Fitting an antibody to a strand of a DUF1905 protein

One glutamate stood out on this target, a DUF1905 domain-containing protein from Alphaproteobacteria. It sat on a strand, where the starting antibody Fv approached it with both chains. All structures and outcomes here were computed, with each effect inferred by comparing predicted interfaces rather than measured.

The target sequence: MAFFPYAFEGAVVHHDLGGMIYTAIFLPDELAAELPFDGPRLRATGEVNDVAFAAAWQPSRGRWYMMLSKKLLRDAGLAVGDVAEVRFRIEPTDQVDAHPDIERALDADDALRRAWDALTPGKRRGWTHRVGSAKTAPTRLKRLVELTSALSGGPDPFARRSKA

The starting Fv, numbered sequentially along each chain: VH: QVQLVQSGAEVKKPGSSVKVSCKASGGDTSVANISWVRQAPGQGLEWMGGIVGKYLTTNYAQKFQGRVTITADESTSTAYMELSSLRSEDTAVYYCARAMPFFSLSTGLLLLYLAIWGQGTTVTVSS VL: QSALTQPASVSASPGQSITISCTGTSSDVGRGGIRSWYQQHPGKAPKLLIFDVSKRPSGVSHRFSGSKSGNTASLTISGLQAEDEADYYCASEPELGVYVFGTGTKVTVL

Co-folded model of the target and the binder:
Amino acid sequence: MAFFPYAFEGAVVHHDLGGMIYTAIFLPDELAAELPFDGPRLRATGEVNDVAFAAAWQPSRGRWYMMLSKKLLRDAGLAVGDVAEVRFRIEPTDQVDAHPDIERALDADDALRRAWDALTPGKRRGWTHRVGSAKTAPTRLKRLVELTSALSGGPDPFARRSKA
Amino acid sequence: QVQLVQSGAEVKKPGSSVKVSCKASGGDTSVANISWVRQAPGQGLEWMGGIVGKYLTTNYAQKFQGRVTITADESTSTAYMELSSLRSEDTAVYYCARAMPFFSLSTGLLLLYLAIWGQGTTVTVSS
Amino acid sequence: QSALTQPASVSASPGQSITISCTGTSSDVGRGGIRSWYQQHPGKAPKLLIFDVSKRPSGVSHRFSGSKSGNTASLTISGLQAEDEADYYCASEPELGVYVFGTGTKVTVL
Repeated sequence: MAFFPYAFEGAVVHHDLGGMIYTAIFLPDELAAELPFDGPRLRATGEVNDVAFAAAWQPSRGRWYMMLSKKLLRDAGLAVGDVAEVRFRIEPTDQVDAHPDIERALDADDALRRAWDALTPGKRRGWTHRVGSAKTAPTRLKRLVELTSALSGGPDPFARRSKA
Repeated sequence: QVQLVQSGAEVKKPGSSVKVSCKASGGDTSVANISWVRQAPGQGLEWMGGIVGKYLTTNYAQKFQGRVTITADESTSTAYMELSSLRSEDTAVYYCARAMPFFSLSTGLLLLYLAIWGQGTTVTVSS
Repeated sequence: QSALTQPASVSASPGQSITISCTGTSSDVGRGGIRSWYQQHPGKAPKLLIFDVSKRPSGVSHRFSGSKSGNTASLTISGLQAEDEADYYCASEPELGVYVFGTGTKVTVL
């Protein structure tokens, strides 16, 4: 019996991607806010109505979706309009896609790249989120400078501390 | 499969502190969404506090505010609960538990269900 | 109020059905109501038995069923068996990751 740290109910829908229509399920926004999205997709394994899957959450207009194969739909007894129960875990990848501005900074400086690669996956996700969530370019640059400073031995605003 | 393994039993004097560890192993070793629940002899379950979400935000039950400190070390996949100013009524089994977030369409709510429990740590407070 | 109200004990013979009630105030039950049940055998850690009112985790017998009406939830055990002798706790989550447990019900199989 596998433990899956995330679960939700969602509707099976048509998803139009540039004129191609796929069958998909969207991640509830409330659950997505708790996931470590730090790149163009996030690989997952789990079950849809107790049928195993391995796939990826992919972005679409500020939401995240997963394509449902014909085999998965058939094995799970699902059709468009049905509600499915999804349980999943996030799978580690060999490579974590950082924000484009971060990647450019790392490409320009081998020492920064080594320091970045030495971070835990959680710290890399935290920085990718902080830089990527900036709503203006000046703010994004400021947060990028915070990162490069931290990688060069400066203060780390994500340093763990106890709460009281 | 994910397991939560807690530190061993402790005997403490009144006024001292205890720090219980909870290590996640096997599969997903995240320390997010870990709660601490205690049970005094012959009594029910009592939530003390926990860690919520990917930024490890801590919440405490009002009864324990100021006496309990919950921390986590992501590098060792271990959560900690420290209870200070111990009294005899703090004699209990202390459990850690990891929640499964679940979004329900019928309510439109995300809730956290305590799906995985540690084996418990007995803390005895006596003179 | 820091606990949901349950009967202290319930007993029945093997093969019978029992129902355990759980009631809280609006503040103790919160946004989603009473939505989970935990089973605890003597000397063991609790185990999630029911979530989202009526859903069973994998490996939990279909003999366990849950329901809710207003601020009251019910757990029904049908076809009672000796291994069902345990303590049962309901729970609510008034805020995300904040829990209120019931007072607990000891089930005795006669």

That glutamate was the target's Glu9. The heavy-chain CDR-H3 loop ran alongside it, making backbone hydrogen bonds to target Ala7 and Glu9, while light-chain Lys55 supplied a salt bridge. The site also took in the target's N-terminal Met1 and Phe3 and a helical patch around Leu31.

The first mutant was heavy-chain L110Y, in CDR-H3, where leucine rested against target Glu30 and Leu31. Compared with the starting design, it was predicted to preserve affinity. Tyrosine touched the same residues, suggesting that the spot had room for a ring but gained little from one. The leucine stayed.

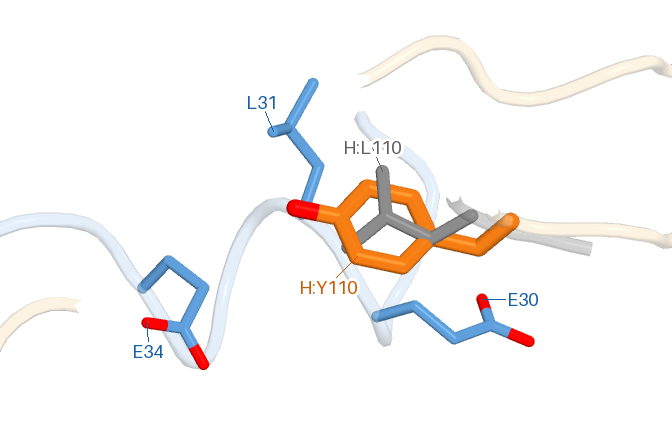
Heavy-chain L110Y beside target Glu30, Leu31 and Glu34, with the old side chain gray, the new one orange and the target blue. Only one of the repeated predictions is pictured each time, with dashes for its possible hydrogen bonds; only those that persist from model to model count as bonds in the text.

Light-chain S58Q lengthened a CDR-L2 serine that touched target Met1. Judged against the starting design, it conferred no real change in modelled binding and was set aside. Glutamine still met Met1, while heavy-chain Arg98 lost contact with target Phe3. The longer polar side chain apparently found nothing more to hold.

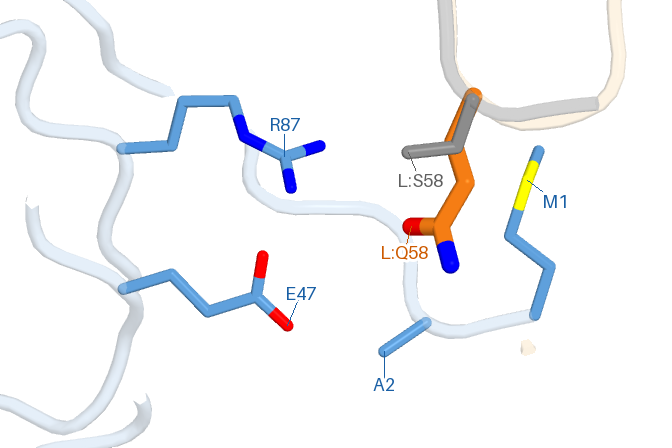
Light-chain S58Q with target Met1, Ala2, Glu47 and Arg87.

Heavy-chain F102A, G108P and I116T came together in CDR-H3. Phe102 had lain across target Ala7, Phe8, Glu9 and Glu85, Gly108 had grazed Glu30, and Ile116 had leaned on Phe3. Predicted affinity fell sharply, and the mutant was dropped. It could not be placed reliably on the target. Removing the broad aromatic contact was a plausible cause, but a stiffening proline or a polar threonine could also have contributed.

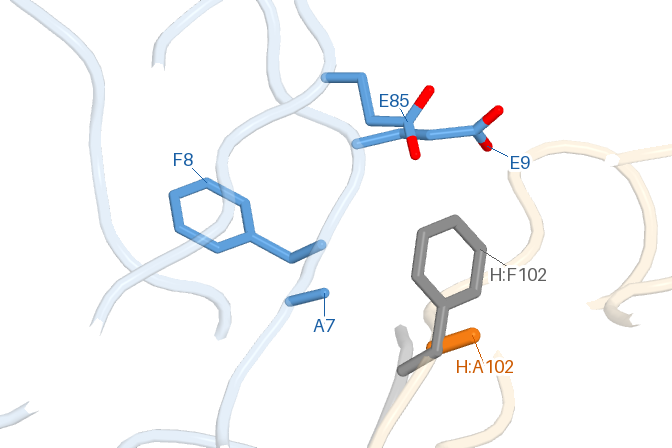
Heavy-chain F102A, overlaid on the earlier pose, with target Ala7, Phe8, Glu9 and Glu85.

Heavy-chain I116V trimmed one carbon from the isoleucine against target Phe3. Relative to the starting design, it was expected to leave affinity about the same. Valine kept the contact, so a slightly smaller hydrophobic group seemed sufficient. Isoleucine was retained.

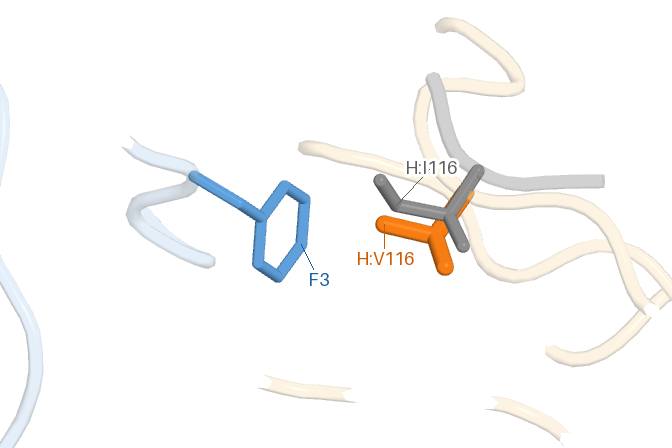
Heavy-chain I116V next to target Phe3.

Heavy-chain L105V shortened a CDR-H3 leucine that covered target Glu9, Gly10 and Val83 and hydrogen-bonded to Glu9 through its backbone. It gave weaker predicted binding than the starting design and was discarded. No dependable pose emerged. Valine branches closer to the backbone, so it may have fallen short of Val83 or disturbed the loop.

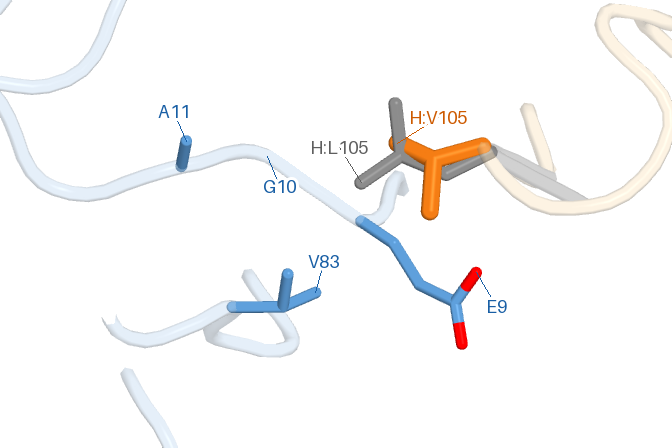
Heavy-chain L105V with target Glu9, Gly10, Ala11 and Val83.

Heavy-chain K54R altered a CDR-H2 lysine that touched target Glu34 and hydrogen-bonded to the backbone of Ala33 and Leu35. Computed affinity came out flat, and lysine stayed. Arginine kept the Leu35 bond and the Glu34 contact, exchanging the Ala33 bond for a backbone hydrogen bond with Glu34. Either long, positive side chain seemed to suit this helix end.

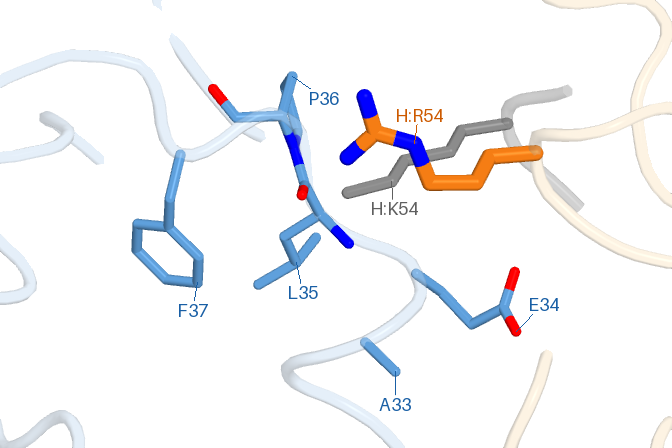
Heavy-chain K54R beside target Ala33, Glu34, Leu35, Pro36 and Phe37.

Another mutant combined heavy-chain Y55R and I116L with light-chain K55L. Heavy-chain Tyr55, in CDR-H2, had no consistent target contact, Ile116 touched target Phe3, and light-chain Lys55 paired with target Glu9. Against the starting design, the trio was predicted to reduce affinity and was not kept. Its placement was uncertain. Leucine cannot form the salt bridge, which may have mattered, though that mutation was never tested alone.

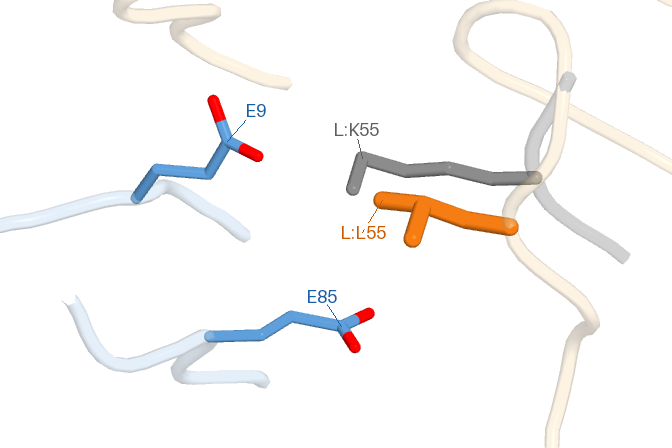
Light-chain K55L with target Glu9 and Glu85.

Heavy-chain A99G removed a methyl group in CDR-H3 that only brushed target Phe3. It improved modelled binding over the starting design, and this mutant became the best design so far. Glycine made no steady contact itself, but its neighbors shifted: heavy-chain Met100 gained target Phe3 and Pro5, Pro101 gained target Leu31, and Arg98 lost Phe3. Extra backbone freedom may have let the loop settle more closely.

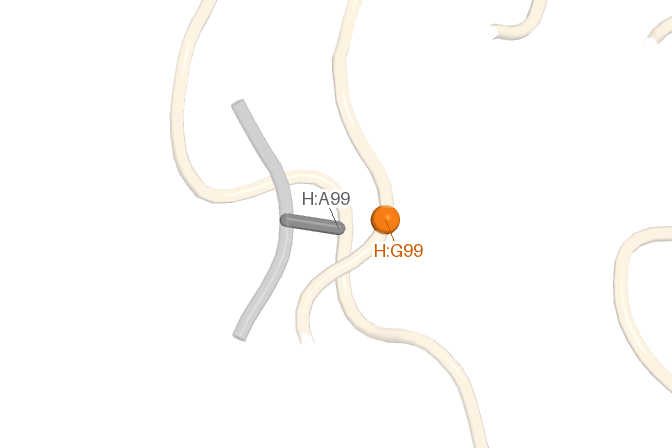
Heavy-chain A99G, with no target residue near enough to draw.

Heavy-chain D28Q, F103K and S104G were then added to that design. Asp28, in CDR-H1, lightly touched target Phe3 and Pro5, and Ser104 skimmed Glu9. Phe103 made backbone hydrogen bonds with target Ala7 and Glu9 and nestled against Phe8, Pro28 and Glu30. Predicted affinity dropped steeply, and the mutations were abandoned. No trustworthy pose remained. A charged lysine was probably a poor substitute for the ring in that largely nonpolar spot, although the other mutations could share the blame.

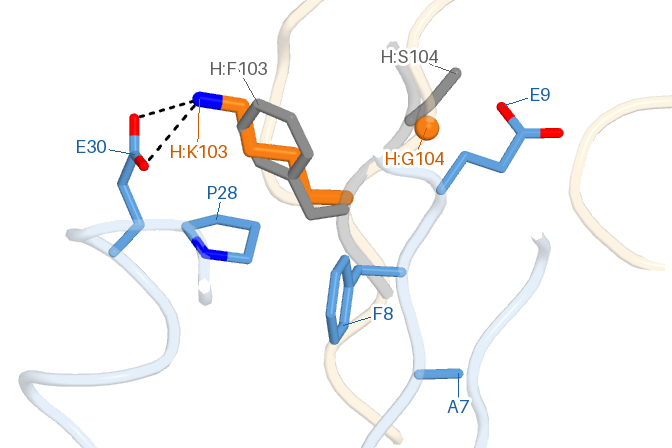
Heavy-chain F103K and S104G with target Ala7, Phe8, Glu9, Pro28 and Glu30.

Heavy-chain A115E replaced a CDR-H3 alanine that had touched target Phe3 at the start but now had no steady contact. Compared with the best design so far, it was predicted to reduce affinity greatly and was rejected. Its pose was unreliable, and lost contacts could not explain the result. A larger, charged side chain may have crowded the base of the loop.

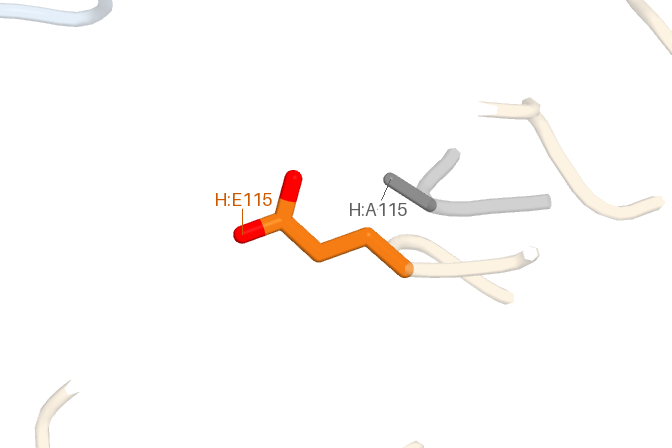
Heavy-chain A115E, with no target residue within drawing range.

Heavy-chain K54R returned alongside P101I and L110I. Lys54 now only grazed target Ala33, Glu34 and Leu35. Pro101 touched target Tyr6 and Leu31 and made a backbone hydrogen bond with Ala7, while Leu110 rested on Glu30 and Leu31. Together the mutations conferred stronger modelled binding than the best design so far and were carried forward.

Heavy-chain Ile101 added a backbone hydrogen bond to target Pro5, both isoleucines reached Glu34, and Arg54 lay along Glu34, Leu35 and Pro36, bonding to the Leu35 backbone. Elsewhere, heavy-chain Arg98 and Ala115 regained target Phe3, Met100 traded Phe3 and Pro5 for Ala7, and Leu105 lost Gly10. Unlike proline, isoleucine has a backbone NH to donate, which may have extended the strand pairing. Still, no single mutation could be credited, and K54R alone had been neutral on the starting design.

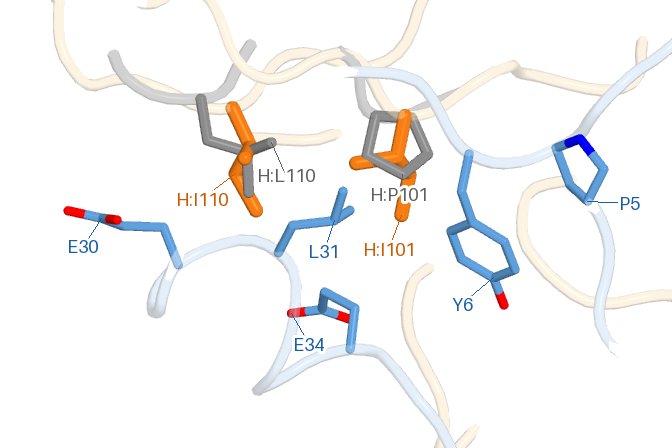
Heavy-chain P101I and L110I with target Pro5, Tyr6, Glu30, Leu31 and Glu34.

Heavy-chain S106I changed a CDR-H3 serine that scarcely met target Glu9. Expected affinity held level with the best design so far, so serine stayed. Isoleucine made no lasting contact, suggesting that its added bulk missed the target.

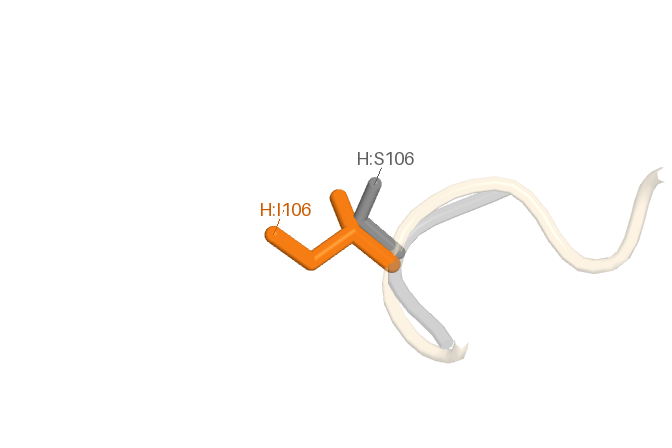
Heavy-chain S106I, with no target residue close enough to show.

Light-chain Y99Q replaced a CDR-L3 tyrosine with no regular target contact. Compared with the best design so far, it was predicted to enhance affinity and was adopted. Glutamine made no steady contact either, so the contacts left this gain unexplained.

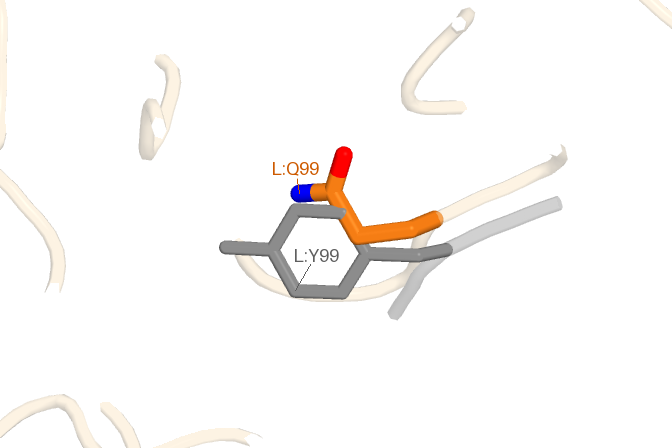
Light-chain Y99Q, with no target residue near enough to appear.

Heavy-chain I101T and S104W were combined with light-chain S58N. Ile101 had backbone bonds to target Pro5 and Ala7 and touched Tyr6 and Leu31, Ser104 brushed target Glu9, and Ser58 met target Met1. Modelled binding was far weaker than for the best design so far, and the mutant was discarded. It had no convincing pose. Threonine may have weakened the hydrophobic contact, or tryptophan may have crowded the strand, but the effects could not be separated.

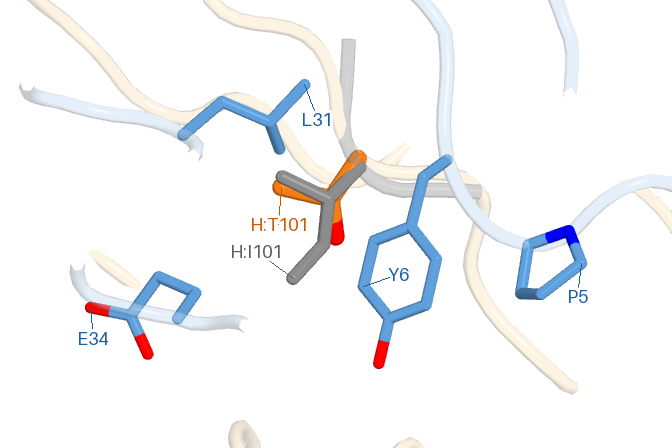
Heavy-chain I101T, superimposed on the earlier pose, with target Pro5, Tyr6, Leu31 and Glu34.

The best design overall carried heavy-chain K54R, A99G, P101I and L110I plus light-chain Y99Q. Its interface was modelled with confidence, and its predicted binding was far better than at the start.

The final sequence: VH: QVQLVQSGAEVKKPGSSVKVSCKASGGDTSVANISWVRQAPGQGLEWMGGIVGRYLTTNYAQKFQGRVTITADESTSTAYMELSSLRSEDTAVYYCARGMIFFSLSTGLILLYLAIWGQGTTVTVSS VL: QSALTQPASVSASPGQSITISCTGTSSDVGRGGIRSWYQQHPGKAPKLLIFDVSKRPSGVSHRFSGSKSGNTASLTISGLQAEDEADYYCASEPELGVQVFGTGTKVTVL

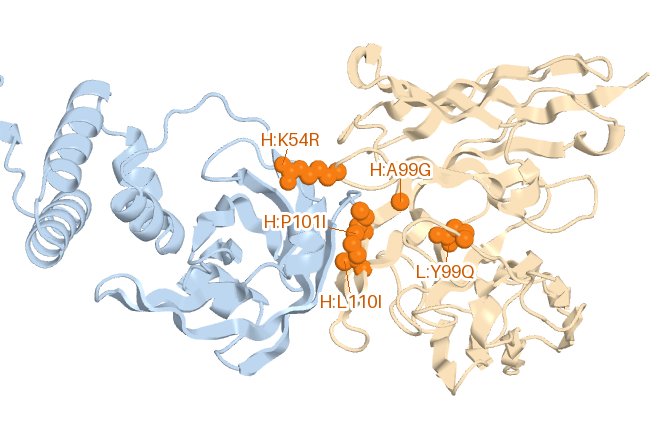
The final complex, with the target pale blue, the binder pale orange and side chains differing from the start as orange spheres.

The predictions favored a CDR-H3 whose backbone paired with target Pro5, Ala7 and Glu9, and whose hydrophobic side chains covered the surrounding surface. On the heavy chain, that meant isoleucine at 101, phenylalanines at 102 and 103, leucine at 105, a hydrophobic residue at 110 against target Leu31, and isoleucine or valine at 116 against target Phe3. Positive side chains suited heavy-chain 54, by the helix end, and light-chain 55, which finally paired with both target Glu9 and Glu85. Heavy-chain Gly99 and light-chain Gln99 helped without steady contacts of their own. The clearest things to avoid were valine at heavy-chain 105 and glutamate at heavy-chain 115. Removing either phenylalanine, putting threonine at heavy-chain 101 or losing the light-chain lysine also looked risky, though that evidence came only from combined mutations.